# Design review: an antibody Fv against a Mucoromycota mitogen-activated protein kinase

The target is a mitogen-activated protein kinase from Mucoromycota.

Target sequence: MSSMSVQDAVETLSFPYYDQGLKAVAISDRDGVTLVKCLSSTASPSILEQVLPTTFAVANAQASKLGLKKNKSIVSIFGLHQVVQLDQSPLIITMVANAHANTGALLDLGNALKEITQVIVNAMQKQQAGNGGVV

Starting Fv, with each chain numbered sequentially: VH: EVQLVESGGSVVQPGRALRLSCAASGITALSLSTYWVRQAPGKGLEWLGVIFDVSNSTYYADSVKGRFTISRDNSKNTLYLQMNSLRIEDTAVYYCAKRLFDLTSSSPYTIVWGQGTTVTVSS VL: QSVLTQPRSVSGSPGQSVTISCTGTSSDVRLLDKVSWYQQHPGKAPKFMIYDVSNRASGVPDRFSGSKSGNTASLIISGLQAEDEADYYCSSYINYAQLVFGGGTQLTVL

Predicted starting complex, target first:
Amino acid sequence: MSSMSVQDAVETLSFPYYDQGLKAVAISDRDGVTLVKCLSSTASPSILEQVLPTTFAVANAQASKLGLKKNKSIVSIFGLHQVVQLDQSPLIITMVANAHANTGALLDLGNALKEITQVIVNAMQKQQAGNGGVV
Amino acid sequence: EVQLVESGGSVVQPGRALRLSCAASGITALSLSTYWVRQAPGKGLEWLGVIFDVSNSTYYADSVKGRFTISRDNSKNTLYLQMNSLRIEDTAVYYCAKRLFDLTSSSPYTIVWGQGTTVTVSS
Amino acid sequence: QSVLTQPRSVSGSPGQSVTISCTGTSSDVRLLDKVSWYQQHPGKAPKFMIYDVSNRASGVPDRFSGSKSGNTASLIISGLQAEDEADYYCSSYINYAQLVFGGGTQLTVL
């Protein structure tokens, strides 16, 4: 299983959204270690800070206490940006976009990315037996 | 098994329009994008354009931009290529191809091609 | 013409190895990180063989391999067989929307 094919799939799905205000996509673990990162040509790499997935993990745990079972996503809208994050345990999908980007479209992208994320999880499970690297 | 079947190819005069179809079946993998490629008699492959399956965004080669349009009918799992202002040099076999990401495969990335449909533009 | 250049033809004898080259624009070596290879027999649709330079598509024999050095990608066919006689195309992405194909290489098995 090639990590470049996973990177390519994420970049392919994300590419049309850059013209719709998407700036960055990352797939990471709960400690903020990034496994896949895609940036639009105009985005600063600093837009994907390690605090985003770690903050989501805490916030999502709190949101899951609402009595509606486990929370699956959080949308945070700021003055210039929105952050759309999805729980795909043990991983987190983070998208950063312009504040006025279509949130529903970003959630659709996020749902497609969940399917790709399962490939990463399967590779991580195989890696624990083989001590091989996932690039 | 994923299958793509193109249809709608025919013999037409220059200046006319024609719509090709690409019917998809057997899709169990994540569909990333679907594109059209043509091959003129005795020539190589030429990419024409793409539609992205999640966003519905379309992109075109400069050679056909403004004359060809890709559209999709999700209720029929069918992609269309509308070709306007046809020219003799548009004579080719037209293929659709689909980029798939198969979550159950050890080689998860694949591209599936249709058999092609022939368009002949002649006076 | 194409940003990917292939020789018009190559030939080899059964059992030998041949290499088909695909040379890109020298200023963007990333173009060749996503090279795919297709095999096309006369009258047939192209068959997806290699992606991301060196990964074999499902069902492709391991005598087909791919590599890259600088701005040139290569398809290597070892243990050449009569059915390998076909046209071979490299392709890659200019960006994630736009594909480009090489001009194609006719392989003759003598």

All structures and effects on binding here are computed predictions, not measurements.

## Round 1: heavy T104S and light Y96R

The model estimates that heavy T104S with light Y96R leaves binding about the same, so the starting design stays. Light Tyr96 hydrogen-bonds to target Glu11 and lies against Thr12 and Phe15. Arginine keeps these neighbours, forms salt bridges with target Asp8 and Glu11, and hydrogen-bonds to Thr12. Charge pairing may roughly repay the loss of the aromatic ring. Heavy position 104 makes no lasting target contact in either form.

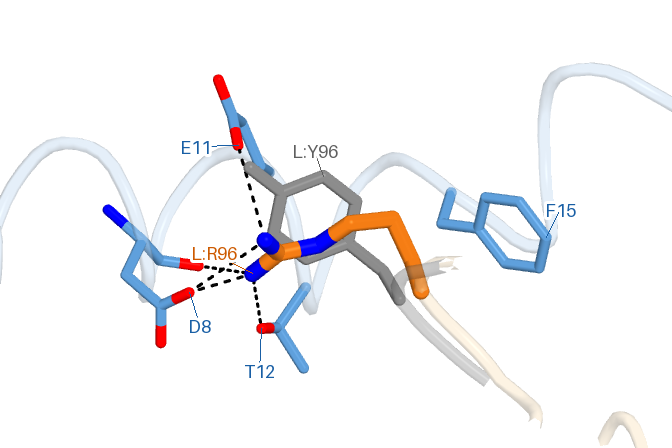
Light Y96R is shown with the old side chain in gray, the new one in orange, and target Asp8, Glu11, Thr12 and Phe15 in blue. Here and below, any dashes link polar atoms that lie close in one sampled model; only those that persist from model to model count as bonds in the text.

## Round 2: heavy L30I, heavy V54M and light A97M

With heavy L30I, heavy V54M and light A97M in place, the target is predicted to be engaged far worse than by the starting design. Heavy Leu30 rests against target Glu115 and Ile116, which isoleucine, branching nearer the backbone, only grazes. Heavy Met54 keeps target Ala112 and reaches Tyr17. Light Met97 stays on target Phe15, but light Tyr96 loses that ring. These packing losses may outweigh the gains, which include a hydrogen bond from heavy Tyr59 to target Asp19.

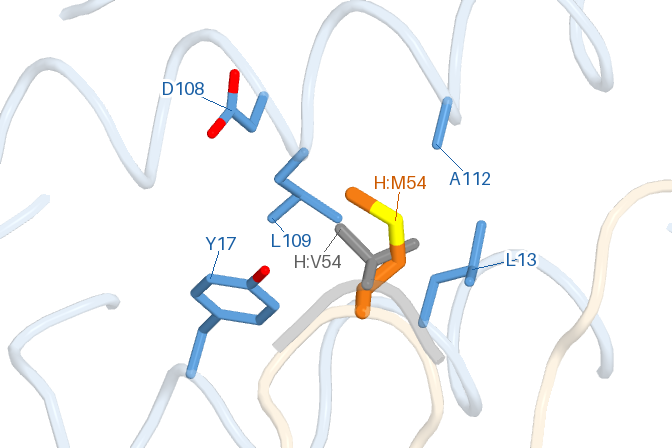
Heavy V54M is shown with target Leu13, Tyr17, Asp108, Leu109 and Ala112.

## Round 3: heavy Y59E, light N95L and light Y96D

The predicted effect of heavy Y59E, light N95L and light Y96D is much weaker binding. All three original residues touch target Phe15. The variant cannot be placed reliably, so its contacts are unknown. Plausibly, removing two aromatic rings uncovers Phe15, while the target's Asp8 and Glu11 repel light Asp96.

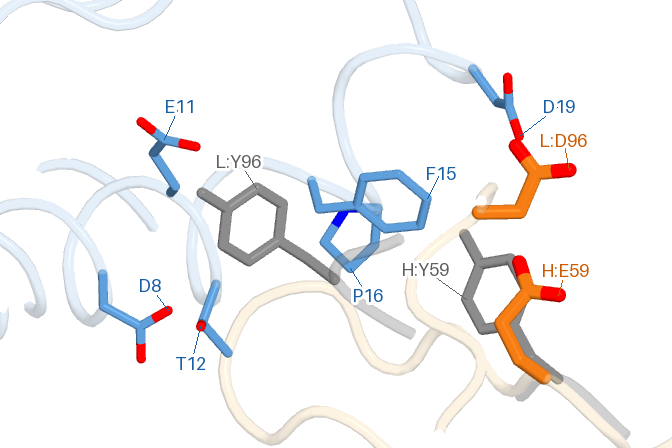
Light Y96D and heavy Y59E are laid onto the earlier design's pose beside target Asp8, Glu11, Phe15 and Asp19.

## Round 4: heavy V54I, heavy F101Y and light Y96M

Should heavy V54I, heavy F101Y and light Y96M be made, recognition is expected to deteriorate sharply. No dependable binding geometry emerges. In the starting design, heavy Val54 touches target Ala112, and heavy Phe101 sits among target Ser5, Val6, Ala9, Ile116 and Val119. A tyrosine hydroxyl may be costly to bury in this mostly nonpolar site, and light Met96 cannot donate the hydrogen bond to target Glu11.

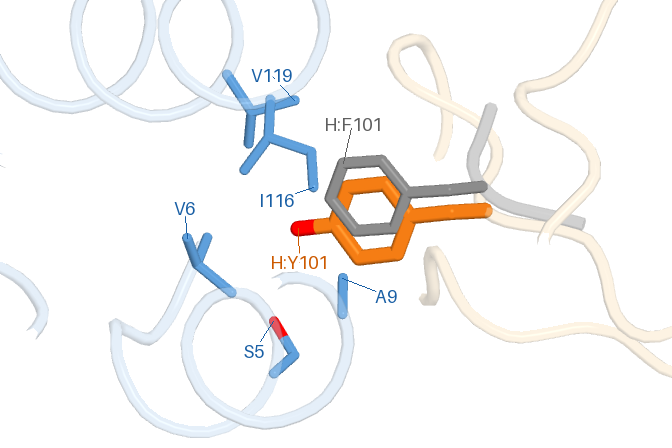
Heavy F101Y is shown with target Ser5, Val6, Ala9, Ile116 and Val119.

## Round 5: heavy L103Y and light N95W

By the model's estimate, heavy L103Y with light N95W makes little difference to binding, and neither is kept. Heavy Tyr103 retains leucine's contact with target Glu115 but trades Val119 for Gln118. Light Trp95 meets target Phe15, as asparagine does. Elsewhere, heavy Val54 gains target Leu13 and light Tyr96 loses target Thr12. The larger rings appear to rearrange the packing without improving it.

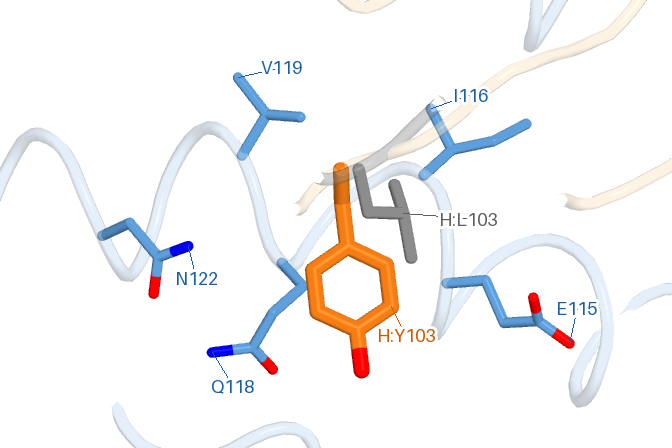
Heavy L103Y is shown with target Glu115, Gln118 and Val119.

## Round 6: heavy S57T, light N95Y and light Y96N

With heavy S57T, light N95Y and light Y96N, predicted engagement is far poorer than for the starting design. The model finds no convincing placement. Heavy Ser57 originally lies against target Pro16, where an extra methyl group might crowd. Light Asn96 is probably too short to span target Glu11, Thr12 and Phe15, and a tyrosine one position earlier does not appear to compensate.

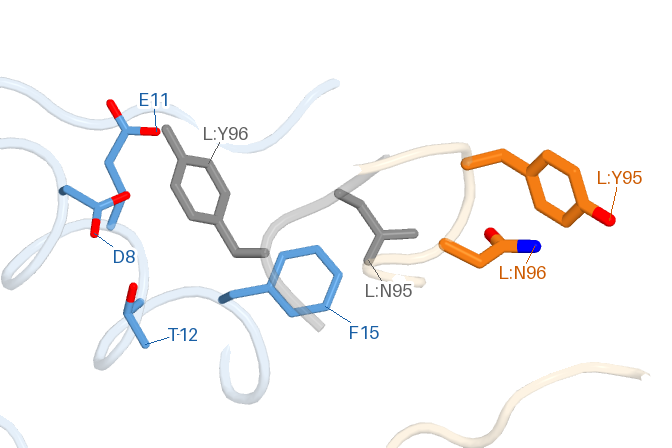
Light Y96N and N95Y are laid onto the earlier design's pose beside target Asp8, Glu11, Thr12 and Phe15.

## Round 7: heavy S33Y, heavy S107G and light Y96R

The predicted result of heavy S33Y, heavy S107G and light Y96R is stronger binding, and this becomes the best design so far. Light Arg96 again pairs with target Asp8 and Glu11, though light Asn95 loses target Phe15. Heavy Tyr33 settles against target Thr12, which serine only brushes, and heavy Gly107 comes just within reach of target Ser5. Since light Y96R is part of a tie in round 1, the heavy substitutions probably contribute, alone or in concert with it.

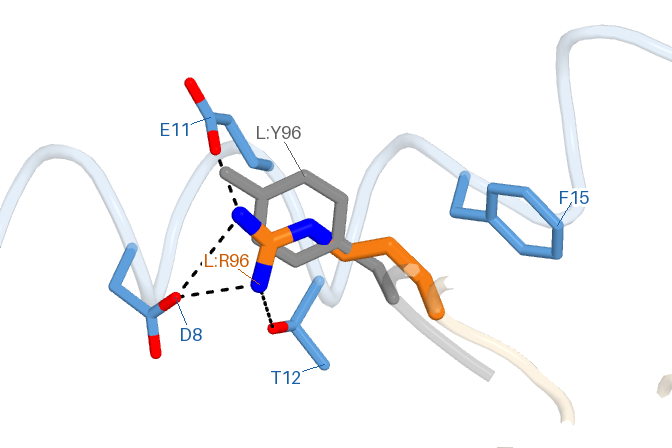
Light Y96R is shown with target Asp8, Glu11, Thr12 and Phe15.

## Round 8: heavy T104S, S105D and Y109L

If heavy T104S, S105D and Y109L are added, recognition is predicted to decline, so the round 7 design stands. Heavy positions 104 and 105 have no stable target contact before or after. Heavy Leu109 gains faint contact with target Ser5 and Asp8, while light Arg96 loses its hydrogen bond to target Thr12. That loss, or added negative charge near an acidic surface, may matter, but the contacts give no clear cause.

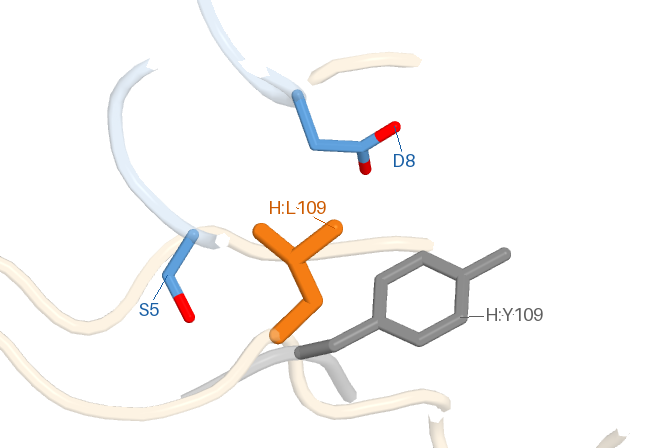
Heavy Y109L is shown with target Ser5 and Asp8.

## Round 9: heavy Y33T, R99Y and F101M

The model estimates that heavy Y33T, R99Y and F101M boost binding, and all three carry forward. Heavy Tyr99 replaces arginine's salt bridge to target Asp8 with a hydrogen bond and leans on Thr12, which the smaller heavy Thr33 largely vacates. Heavy Met101 keeps target Val6, Ala9 and Val119 but gives up Ser5 and Ile116. Heavy Phe52 and light Asn95 both gain target Phe15. A flexible methionine and a relocated aromatic ring may together let the Fv sit better along this helix.

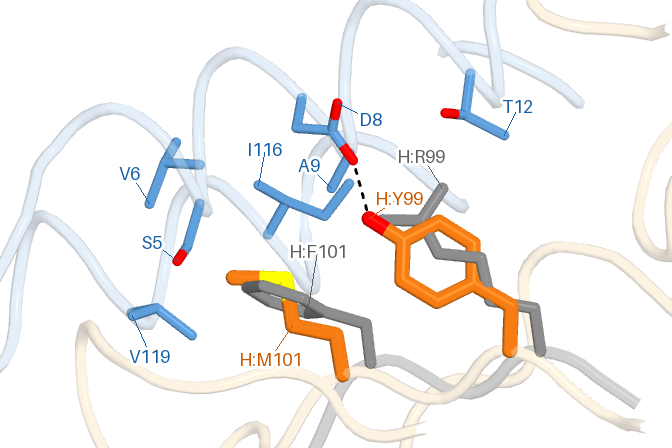
Heavy F101M and R99Y are shown with target Val6, Asp8, Ala9, Thr12 and Val119.

## Round 10: heavy F52I, S105W and S106I

With heavy F52I, S105W and S106I in place, modelled engagement falls far below that of the round 9 design. The variant's placement is too uncertain to assign contacts. Heavy Phe52 covers target Thr12, Phe15 and Pro16, a surface that isoleucine probably cannot match. Both heavy serines only skim the target near Val119, so bulky replacements could also obstruct the fit.

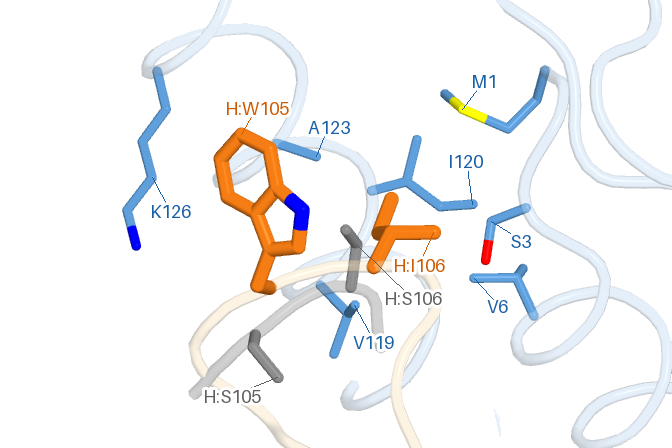
Heavy S106I and S105W are shown with target Met1, Val6, Val119, Ala123 and Lys126.

## Round 11: heavy S55K, Y59H and P108A

The expected effect of heavy S55K, Y59H and P108A is weaker binding. Heavy Lys55 keeps target Pro16 and Tyr17 and adds a hydrogen bond to Gln20. However, heavy His59 retains little of tyrosine's contact with target Phe15, and heavy Ala108 exchanges target Met1 for a glancing touch on Ser5. Target Asp8 also loses its hydrogen bond from heavy Tyr99 and lies close to the like-charged light Asp52. The new polar contact seems too little to offset these changes.

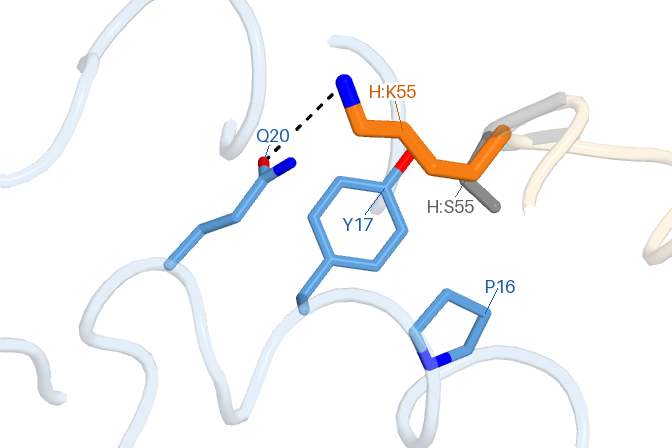
Heavy S55K is shown with target Pro16, Tyr17 and Gln20.

## Round 12: heavy F52Y, heavy S106T and light N95D

Should heavy F52Y, heavy S106T and light N95D be made, recognition is predicted to worsen. Heavy Tyr52 meets the same target residues as phenylalanine, and heavy position 106 stays marginal. Light Asp95 loses asparagine's contact with target Phe15. The new charge may fit poorly beside that ring, although a cost from the tyrosine hydroxyl cannot be excluded.

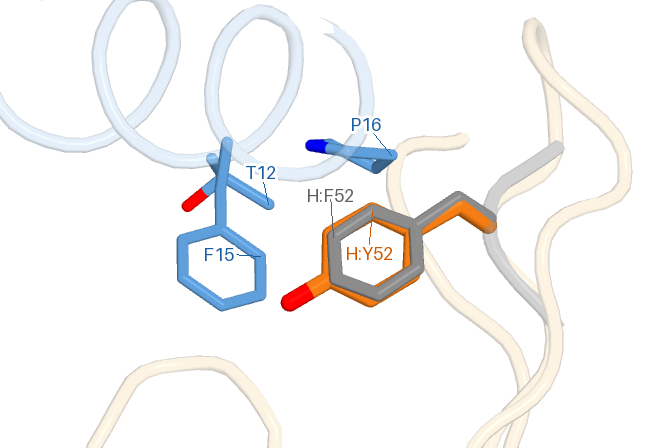
Heavy F52Y is shown with target Thr12, Phe15 and Pro16.

## Round 13: light N95I, R96N and A97F

The model estimates that light N95I, R96N and A97F diminish binding. Light Asn96 loses the salt bridges to target Asp8 and Glu11, and light Ile95 leaves target Phe15. Light Phe97 spreads over target Glu11, Thr12 and Phe15, but the Fv shifts, separating heavy Tyr99 from target Asp8 and Thr12, and heavy Leu32 from target Ala9. Nonpolar bulk appears to be a poor replacement for the charge pairing.

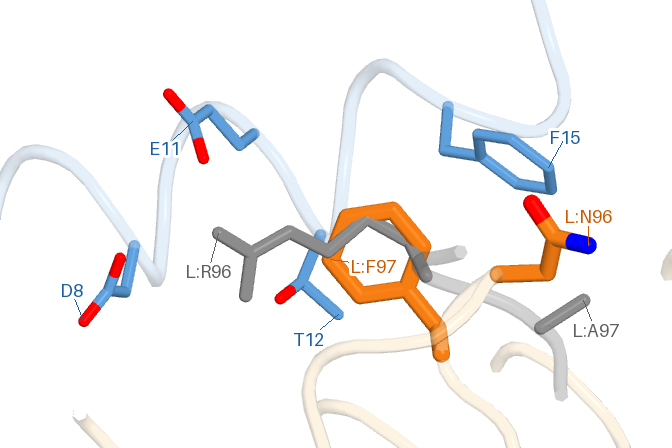
Light R96N and A97F are shown with target Asp8, Glu11, Thr12 and Phe15.

## Round 14: heavy F52I, heavy G107D and light R96H

With heavy F52I, heavy G107D and light R96H, the target is predicted to be engaged far worse than by the best design so far. No trustworthy complex results, and each substitution could contribute. Heavy position 52 again loses its ring, and the shorter, mostly neutral light His96 is unlikely to preserve the salt bridges. Heavy Gly107 makes a backbone hydrogen bond to target Ser5, which aspartate might disturb by restricting the loop.

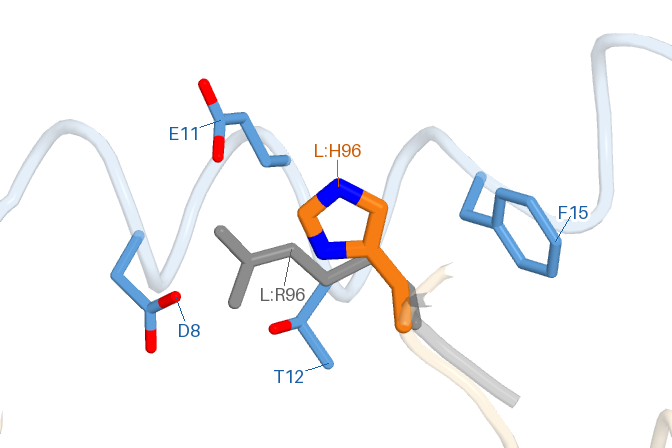
Light R96H is shown with target Asp8, Glu11, Thr12 and Phe15.

## Round 15: heavy A29G and Y109L

The computed effect of heavy A29G and Y109L is stronger binding than the round 9 design offers, and both are kept. Heavy Tyr109 touches target Ser5, whereas leucine fits against both Ser5 and Asp8. Heavy position 29 has no persistent target contact, so any effect of glycine is probably indirect. Heavy Y109L also appears in the poorer variant of round 8, so it does not guarantee a gain, and the accompanying residues seem to matter.

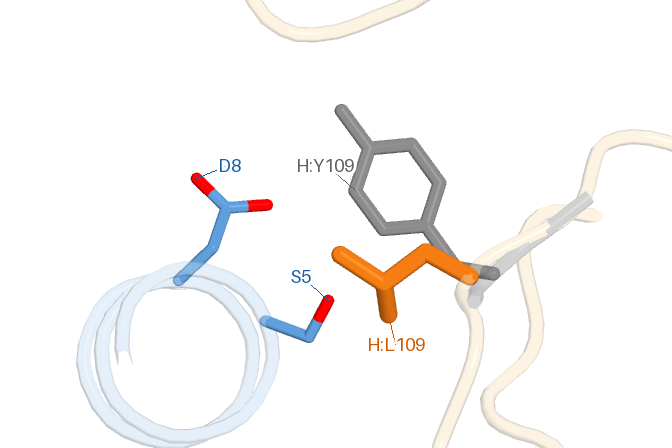
Heavy Y109L is shown with target Ser5 and Asp8.

## Round 16: heavy S55D and L103F

If heavy S55D and L103F are made, recognition is expected to deteriorate, and neither is kept. Heavy Phe103 preserves leucine's contacts with target Glu115 and Val119. Heavy Asp55 keeps target Pro16 but loses Tyr17. Nearby, heavy Val54 moves from target Ala112 to Tyr17, and heavy Ser57 leaves target Pro16. Heavy Tyr99 also loses its hydrogen bond to target Asp8. The pattern suggests that aspartate unsettles CDR-H2, though it is not tested alone.

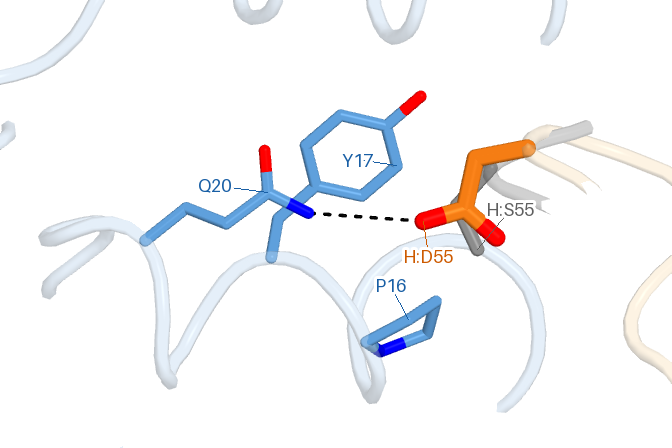
Heavy S55D is shown with target Pro16, Tyr17 and Gln20.

## The final design

The round 15 design is the best overall, with predicted binding far better than the start and a confidently modelled interface. It carries heavy A29G, S33T, R99Y, F101M, S107G and Y109L, plus light Y96R.

Final sequence: VH: EVQLVESGGSVVQPGRALRLSCAASGITGLSLTTYWVRQAPGKGLEWLGVIFDVSNSTYYADSVKGRFTISRDNSKNTLYLQMNSLRIEDTAVYYCAKYLMDLTSSGPLTIVWGQGTTVTVSS VL: QSVLTQPRSVSGSPGQSVTISCTGTSSDVRLLDKVSWYQQHPGKAPKFMIYDVSNRASGVPDRFSGSKSGNTASLIISGLQAEDEADYYCSSYINRAQLVFGGGTQLTVL

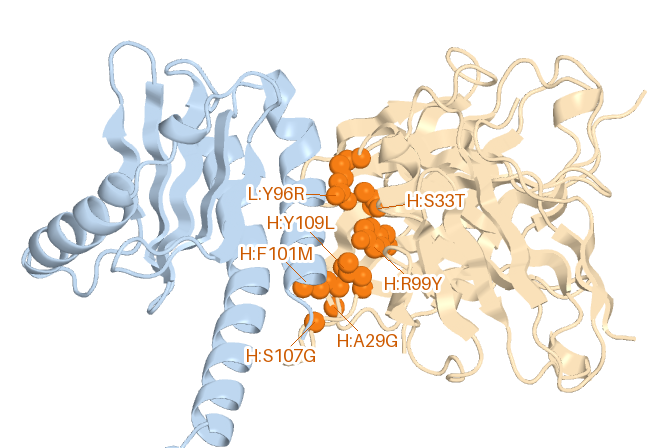
The whole final complex shows the target in pale blue and the binder in pale orange, with side chains that differ from the start as orange spheres.

## What this target wants from a binder

The predictions favor positive charge and hydrogen-bond donors facing target Asp8 and Glu11. Light Arg96 pairs with both, while light Lys34 and heavy Tyr99 also engage Asp8. Tyrosine is a workable alternative at light position 96, but every variant with aspartate, methionine, asparagine or histidine there fares worse. Light Asp52 remains near target Asp8, a possible repulsion that no round tests.

Around target Phe15 and Pro16, they favor aromatic cover from heavy Phe52 and Tyr59, flanked by the small, neutral heavy Ser55 and Ser57 and light Asn95 and Ala97. Elsewhere they favor aliphatic side chains: heavy Met101 and Leu32 over target Val6, Ala9 and Leu13, heavy Leu109 beside target Ser5, and heavy Val54, Leu30 and Leu103 along the target helix from Ala112 to Val119.

The predictions argue against new acidic residues in these loops, isoleucine at heavy position 30 or 52, and tyrosine at heavy position 101. Every round combines substitutions, so each of these preferences is an inference, firmest where several rounds agree.